# Shaping a nanobody against a peptidase C39 domain-containing protein

The target is a peptidase C39 domain-containing protein from unclassified Bacillota, possibly just one domain of it. Its site spans strands, helices and loops, mixing hydrophobic side chains with arginines and exposed backbone.

Target sequence: MAAAVAGAAAWAPHAASKGRPVSWRELRYEGVVAQSDWYTCGPAAAATLLHHYFGIPATEEEMLELALGAMADGGQNPGAGIHAAALVRSLTEKGLPVRGYRVEPGSLAAYFRQGGLPVIVHVTRPEPHYVVAVGLVGDWVLLADPSWGRRLVRWDELAEEKGYSGVALVPLPQTELAARARALQEEALSWAAGRLAQLRRRGGSWR

Starting nanobody: QVQLVESGGGLVQPGRSLRLSCAASGYTLGYVDIAWYRQAPGKQRELVASIDIFGEITYADSVKGRFTISRDNGKNTVYLQMNSLKPEDTAVYYCNVPDTDYWGQGTQVTVSS

Backbone model:
């Protein structure tokens, strides 16, 4: 689905300290539900958001079934892909209220910097695609990408290189669920911060 | 448990000002949209002003330029500053989390000479 972004911060595998090694793919997709086909990035992003970032069990298959059902009820043809409205309905059915917004990149960045929760964003390059934007660390966004796994990308490059469309699917949880999401997000962003700090120490003068 | 509590209503003369407050619990206002509605006797409830999580604000045409919605996420409170009040602003004012059944009890605003 999405082509590899050259120069994206590579997620280096943690060396397995004990037992059998984990595969590069397993490490790359930590915190991400991988899509199984070209049309399932939306359902995979929804499952990723629910399972890994809100602690609500979900699989890509389950979210695909819910989304297809929502499209059928609305009389929509699933042959052209999964509509954002169907994803919103499927997330809401799983107990996570979500709304679609048209959001400028600067406003979305401000939302994250004020303690905003993980969101699904729609990107258009190389092809239309949904990814989870987990949050910001400095000028970097942590993406959970159904096509490419867990990645750190510069915020400015999200709009240009990935073609952020201006569409975000934003969870609107009550306080208790929001607090759970913040804890999971903090864990993921703490990993990202550590990764960036290691990169800076190794490449200090080149910044 | 969600609870929205409005306050700040009262009886005022035309041309005066009031500031309404809505204190929320069960929601963290930085993570949800919040809106003010009003309902005059015998009329349908109507949107007055809303503010979304990104800070985008919408006003009803009848109040634009006179009312200002704002929020203080640290106090988990949303405000409606109502200036240049008119008799047609007389209503019970409610805060609400849009697209939910969560409403406050309302606060009465009466504008009368």
């Amino acid at each position: 689905m999405a082509a590899a972004v050259a120069g994206a911060a590579a997620w280096a595998p943690h060396a397995a300290s004990k037992g059998r090694p984990v595969s590069w793919r397993e490490l790359r997709y930590e915190g991400v539900v991988a899509q199984s086909d070209w049309y399932t990035c939306g359902p995979a992003a929804a499952a990723t958001l629910l399972h890994h970032y809100f602690g609500i069990p979900a699989t890509e298959e389950e979210m695909l079934e819910l989304a297809l059902g929502a499209m059928a009820d609305g009389g929509q043809n699933p042959g052209a892909g999964i509509h954002a409205a169907a994803l919103v309905r499927s997330l809401t059915e799983k107990g996570l209220p979500v709304r679609g917004y048209r959001v400028e990149p600067g406003s979305l960045a401000a939302y994250f910097r004020q303690g905003g929760l993980p969101v699904i964003v729609h990107v258009t390059r190389p092809e239309p695609h949904y990814v989870v934007a987990v949050g910001l660390v400095g000028d970097w966004v942590l993406l959970a990408d159904p096509s490419w796994g867990r990645r750190l990308v510069r915020w400015d490059e999200l709009a240009e290189e990935k073609g952020y469309s201006g569409v975000a699917l934003v969870p609107l949880p009550q306080t208790e669920l929001a607090a759970r999401a913040r804890a999971l997000q903090e864990e993921a962003l703490s990993w990202a911060a550590g990764r960036l700090a290691q990169l800076r120490r190794r490449g200090g003068s080149w910044r | 448990q969600v609870q929205l509590v409005e306050s700040g209503g009262g009886l005022v003369q035309p041309g005066r000002s009031l500031r309404l407050s809505c204190a929320a619990s069960g929601y963290t206002l930085g993570y949800v949209d919040i809106a003010w509605y009003r309902q005059a006797p015998g009329k349908q409830r109507e949107l007055v002003a809303s503010i979304d999580i990104f800070g985008e604000i919408t006003y009803a045409d009848s109040v634009k330029g006179r009312f200002t919605i704002s929020r203080d996420n640290g106090k988990n409170t949303v405000y409606l500053q109502m200036n240049s009040l008119k008799p047609e602003d007389t209503a019970v004012y409610y805060c609400n989390v849009p697209d939910t059944d969560y409403w406050g009890q309302g606060t009465q605003v009466t504008v009368s000479s």

All structures and binding effects here are computed, not measured. Numbering runs sequentially along each chain, without an antibody scheme.

At the start, the binder's CDR1 loop lies against target Gly115 to Leu117 and Leu172 to Thr175. Its CDR2 covers a hydrophobic patch around target Tyr101 and Tyr111, while binder Asp33 and Asp99 form salt bridges with target Arg99. Each design is compared with the parent sequence, meaning the best so far.

## I53V

Is binding preserved, improved or reduced following I53V?

Prediction: Improved, and the change is carried forward.

In CDR2, binder Ile53 rests against target Tyr101, Tyr111, Val170 and Leu172. Valine, one carbon smaller, keeps only the two tyrosines. It may fit more comfortably, but the contacts alone do not explain the gain.

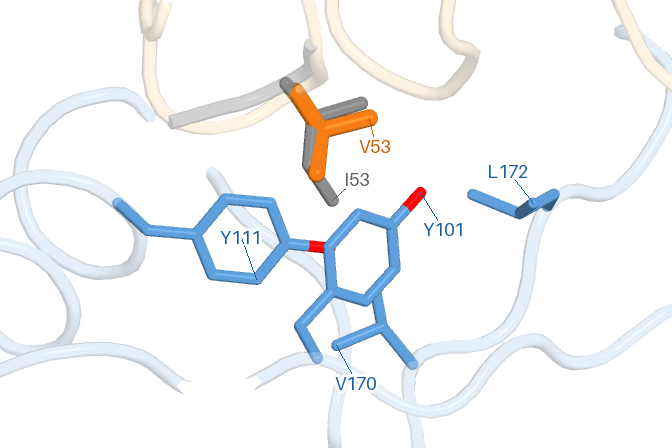
I53V, with the old side chain gray, the new one orange, and target Tyr101, Tyr111, Val170 and Leu172 blue. Here and below, any dashes link polar atoms that lie close in one sampled model; only those that persist from model to model count as bonds in the text.

## G26D, Y31F, V32I and V53I

Do G26D, Y31F, V32I and V53I together hurt or help binding?

Prediction: They hurt greatly.

Binder Tyr31, which hydrogen-bonds to the backbone of target Gly115, loses its hydroxyl, and binder Gly26 gains an acidic side chain beside target Thr175. Both binder valines grow, one reversing the previous change. The design cannot be placed reliably on the target, so no single change can be blamed.

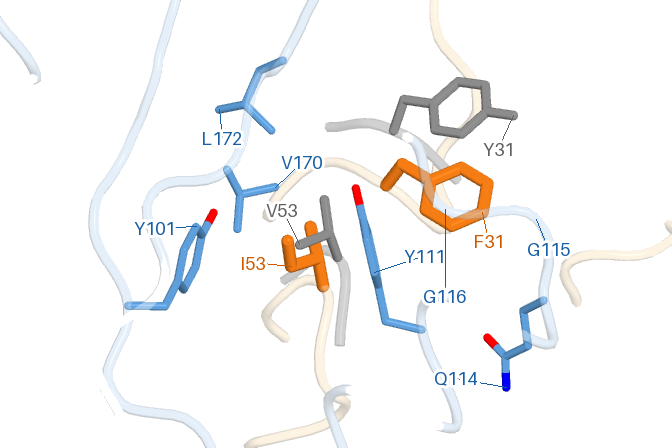
Y31F and V53I with target Tyr101, Tyr111, Gly115 and Leu172.

## G26N, Y27S, G30Y and D33N

How would G26N, Y27S, G30Y and D33N alter engagement with the target?

Prediction: They weaken it sharply.

The binder gives up the Tyr27 ring, which lies against target Pro173 and Gln174, and the Asp33 charge, which pairs with target Arg99. Two flexible CDR1 glycines also go. Any of these losses could matter, but the new binding arrangement is uncertain.

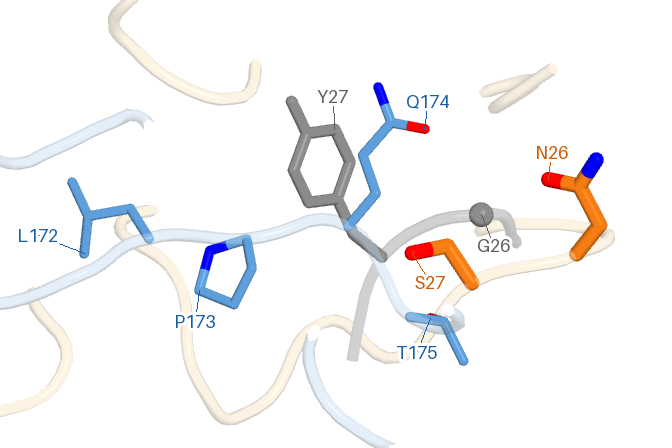
Y27S and G26N laid onto the parent's pose, beside target Leu172 to Thr175.

## G30E, Y31E, D33N and Y102I

How does a design with G30E, Y31E, D33N and Y102I compare with the parent sequence in affinity?

Prediction: It falls far short.

Binder Tyr31 normally nestles against target Leu117 and Ala178, nonpolar neighbors that probably suit glutamate poorly. The changes also neutralize binder Asp33 and remove binder Tyr102, a hydrogen-bond partner of target Gln174. No dependable complex emerges to test these explanations.

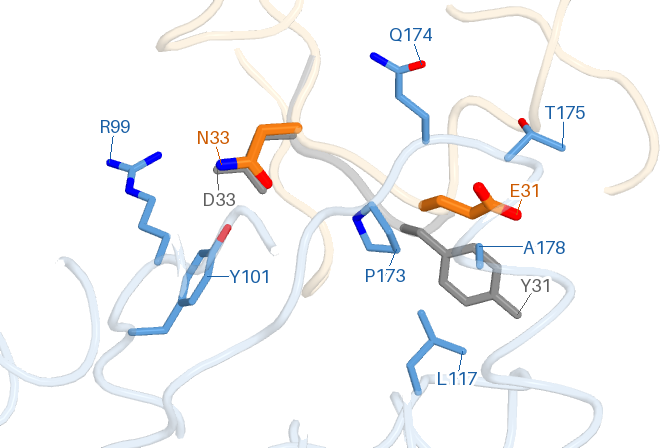
Y31E and D33N laid onto the parent's pose, with target Arg99, Tyr101, Leu117 and Ala178.

## Y27R, V32I, V53A and F54G

Do Y27R, V32I, V53A and F54G make the binder stick better?

Prediction: No, binding becomes much worse.

In the parent sequence, binder Phe54 covers target Tyr101, Val103, Leu108, Tyr111 and Val170. Removing its ring and trimming its neighbor plausibly leaves that patch bare. However, CDR1 changes too, and the design's placement is unresolved.

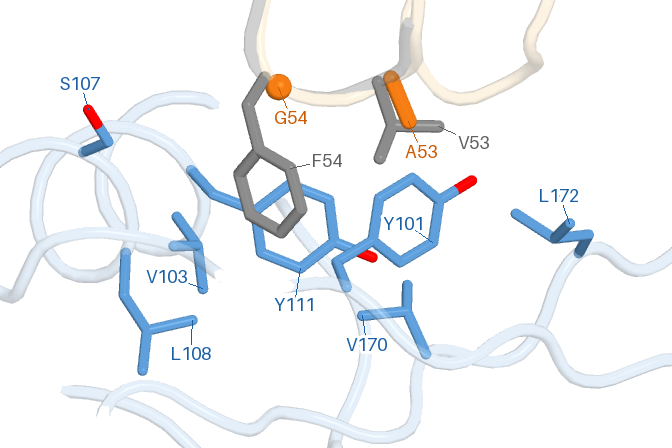
F54G and V53A laid onto the parent's pose, with target Tyr101, Val103, Leu108 and Tyr111.

## V32P

Does V32P preserve, improve or reduce binding?

Prediction: Binding is greatly reduced.

Binder Val32 touches target Leu172, whereas the proline design finds no convincing position on the target. Proline restricts the backbone and lacks an amide hydrogen, so it may distort CDR1 between two contact residues, binder Tyr31 and Asp33.

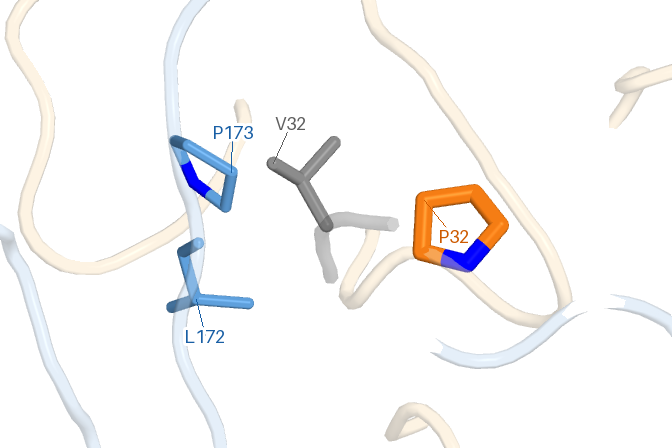
V32P beside target Leu172 and Pro173.

## T28D, L29V, G30R and P98K

Do T28D, L29V, G30R and P98K hurt or help binding?

Prediction: They help, and all four join the parent sequence.

Binder Gly30 only grazes target Tyr111, but arginine there hydrogen-bonds to the backbone of target Gln114 and leans on Gly115, despite the nearby positive charge of target Arg182. Binder Asp28 loses threonine's hydrogen bonds to target Thr175, and binder Val32 leaves target Leu172. Binder position 29 still makes no steady contact, while Lys98 just brushes target Arg99. The arginine's reach is a plausible benefit, but no design isolates it.

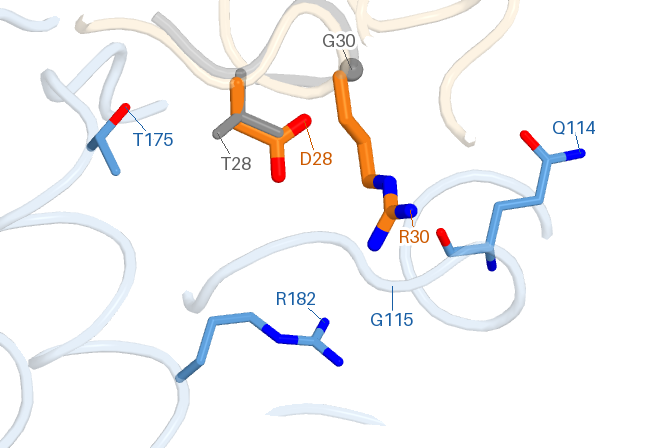
G30R and T28D with target Gln114, Gly115, Thr175 and Arg182.

## Y31H, D52Q, F54Y and Y102F

What do Y31H, D52Q, F54Y and Y102F do to engagement?

Prediction: They weaken it severely.

Binder His31 keeps the hydrogen bond to target Gly115 and contact with Leu117, but loses target Gly116, Ala178 and Arg182. Binder Tyr54 loses target Leu108 and Val170, perhaps because its hydroxyl suits that greasy surface poorly. Binder Phe102 drops the hydrogen bond to target Gln174, while binder Gln52 still meets target Tyr101. The losses may add up, despite new contacts with target Leu172.

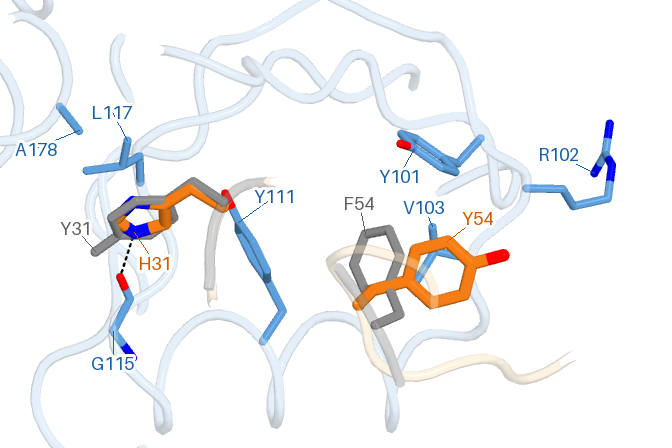
Y31H and F54Y with target Tyr101, Tyr111, Gly115 and Leu117.

## G26N

How does the affinity of G26N compare with that of the parent sequence?

Prediction: It falls short.

Like glycine, binder Asn26 hydrogen-bonds through its backbone to target Thr175. Further along, binder Tyr31 stops packing against target Arg182. Glycine may allow a loop shape that a side chain strains.

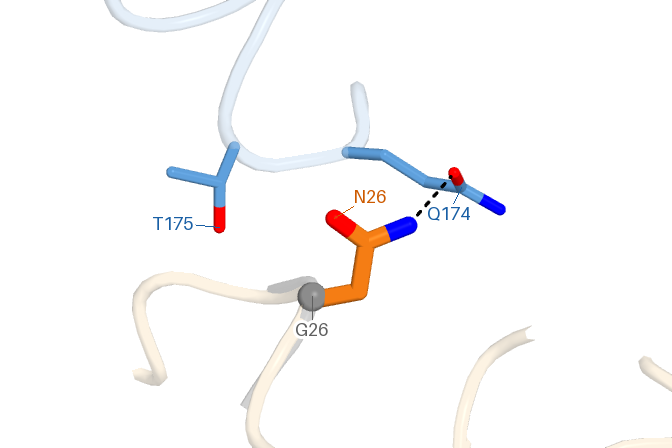
G26N beside target Gln174 and Thr175.

## D28F

Does D28F make the binder stick better?

Prediction: No, binding stays roughly where it was, and the parent sequence keeps Asp28.

Binder Asp28 scarcely reaches target Thr175, whereas phenylalanine lies against both Thr175 and Ala178. Binder Val32 regains target Leu172, but binder Arg30 no longer rests on target Gly115 or sits near Arg182. These gains and losses may cancel.

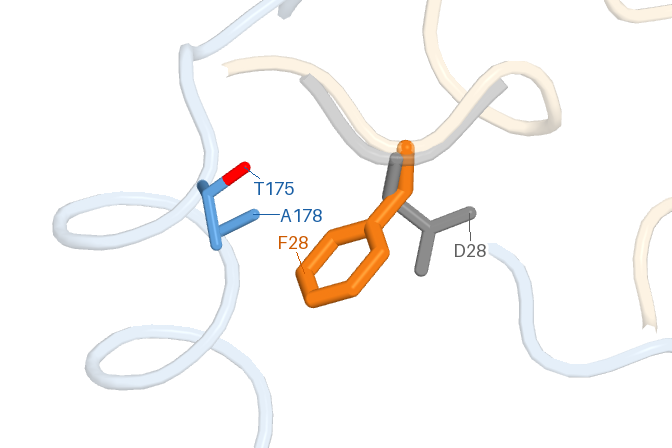
D28F beside target Thr175 and Ala178.

## G26S

Is binding preserved, improved or reduced after G26S?

Prediction: Reduced.

The binder's backbone hydrogen bonds to target Thr175 again survive, so the contacts do not explain the drop. That even serine carries a cost suggests this position benefits from glycine's backbone freedom.

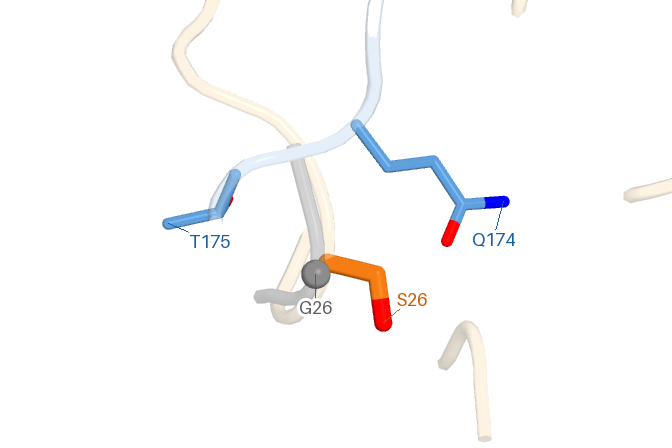
G26S beside target Gln174 and Thr175.

## G26N, D52N, F54P and Y102E

Do G26N, D52N, F54P and Y102E hurt or help binding?

Prediction: They hurt badly.

Binder Pro54 reaches only target Tyr101 and Val103, leaving much of the hydrophobic patch, although binder Asn52 keeps its contact with that tyrosine. Binder Glu102 loses target Gln174, and CDR1 sheds hydrogen bonds to target Thr175 and Gln114. G26N is already unfavorable alone, and the other changes probably deepen the loss.

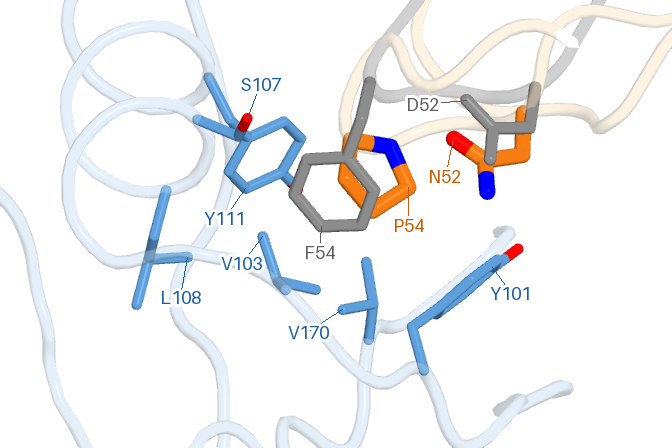
F54P and D52N with target Tyr101, Val103, Leu108, Tyr111 and Val170.

## Y27F

How would Y27F affect engagement with the target?

Prediction: It weakens engagement greatly.

Only a hydroxyl disappears. Binder Phe27 keeps target Gln174 and its backbone hydrogen bond to Thr175 but loses Pro173, while binder Tyr31 loses its packing against target Arg182. The hydroxyl may help position CDR1, though such modest shifts do not fully explain so large a drop.

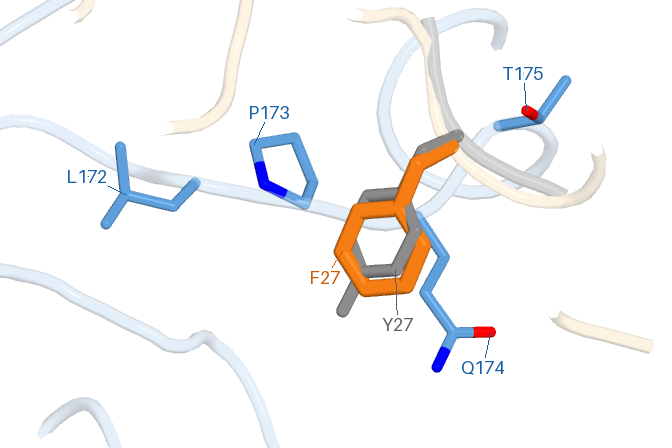
Y27F beside target Leu172 to Thr175.

## Y31I

Where does Y31I stand against the parent sequence in affinity?

Prediction: It falls far below.

Binder Tyr31 fits between the target's Gly115 to Leu117 loop and its helix residues Ala178 and Arg182, hydrogen-bonding to both sides. Isoleucine touches just target Leu117 and Pro173 and makes neither bond. New contacts from binder Val32 to target Leu172 and binder Val53 to target Gln114 apparently cannot compensate.

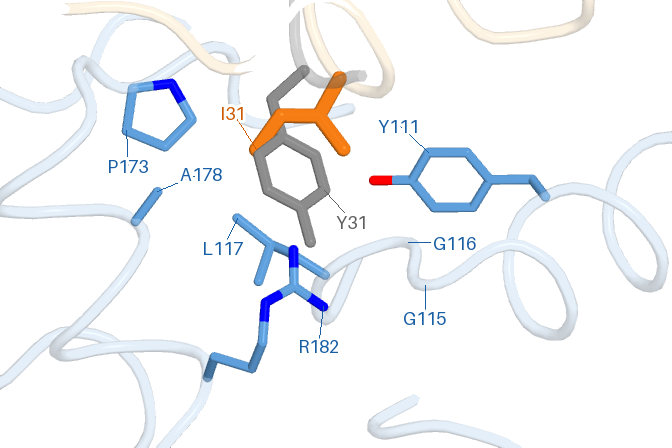
Y31I with target Gly115, Leu117, Pro173, Ala178 and Arg182.

## Y31V

Does Y31V give the binder a better hold?

Prediction: No, binding is worse.

Binder Val31 retains only target Leu117, and binder Arg30 lets go of target Gln114 and Gly115. Again, an aliphatic side chain seems unable to replace tyrosine. A new salt bridge between binder Asp28 and target Arg182 may explain why the loss is smaller than with isoleucine.

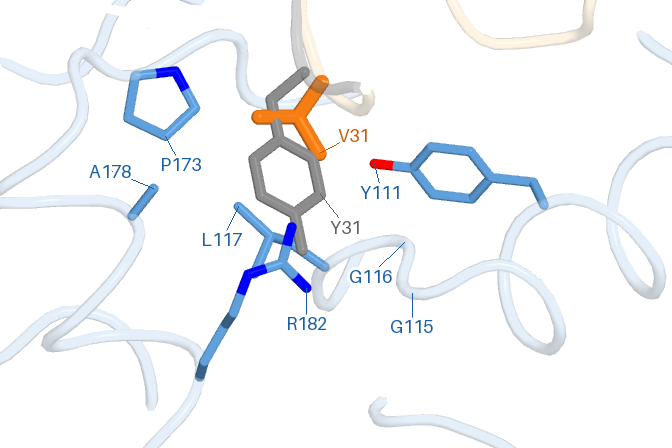
Y31V with target Gly115, Leu117, Ala178 and Arg182.

## T58D

Is binding preserved, improved or reduced with T58D?

Prediction: Roughly preserved, and the change is not kept.

Neither threonine nor aspartate at this CDR2 position makes lasting contact with the target, which probably explains why the added charge matters so little.

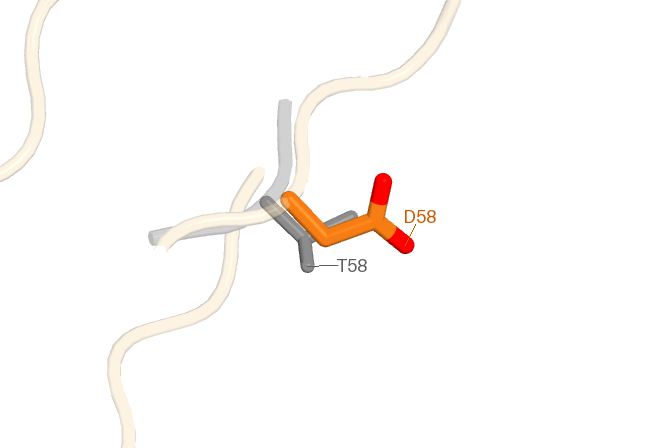
T58D, with no target residue close enough to be drawn.

## D33T

Does D33T hurt or help binding?

Prediction: It hurts.

Binder Asp33 forms a salt bridge with target Arg99 and both touches and hydrogen-bonds to target Tyr101. Neutral threonine hardly reaches either, and binder Tyr31 also loses packing against target Arg182. The carboxylate appears valuable because it serves two partners at once.

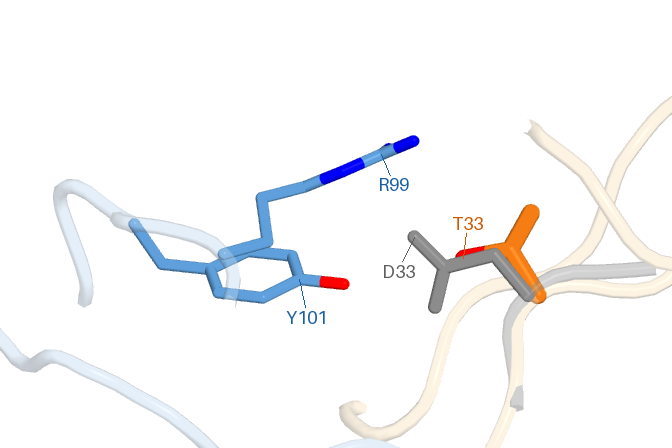
D33T beside target Arg99 and Tyr101.

## The resulting design

The best design carries T28D, L29V, G30R, I53V and P98K. It is predicted to bind far better than the start, with a confidently modelled interface.

Final sequence: QVQLVESGGGLVQPGRSLRLSCAASGYDVRYVDIAWYRQAPGKQRELVASIDVFGEITYADSVKGRFTISRDNGKNTVYLQMNSLKPEDTAVYYCNVKDTDYWGQGTQVTVSS

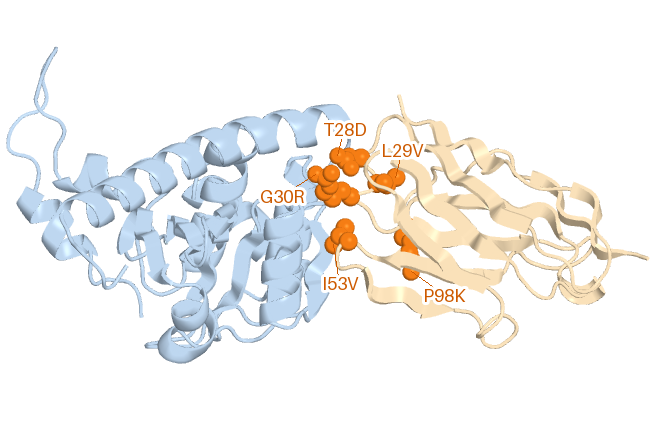
The final complex, with the target pale blue, the binder pale orange, and side chains that differ from the start as orange spheres.

## What does this target want from a binder?

In the binder's CDR1, the predictions favor glycine at 26 and tyrosine at 27 along target Pro173 to Thr175. They also favor tyrosine at 31, bridging target Gly115 and Arg182, and aspartate at 33, facing target Arg99 and Tyr101. Binder Arg30 adds a hydrogen bond to the target's backbone, though its support comes from a combined change.

In CDR2, they favor compact, hydrophobic Val53 beside Phe54, covering the patch around target Tyr101 and Tyr111. In CDR3, binder Asp99 pairs with target Arg99, and binder Tyr102 hydrogen-bonds to target Gln174. The binder's Phe54 and Tyr102 are changed only in groups and its Asp99 never, so their importance is less certain.

Binder positions 28 and 58 show some tolerance. The predictions argue against adding a side chain at 26, putting proline at 32, removing the charge at 33, or replacing either CDR1 tyrosine, even when the change is as small as Y27F.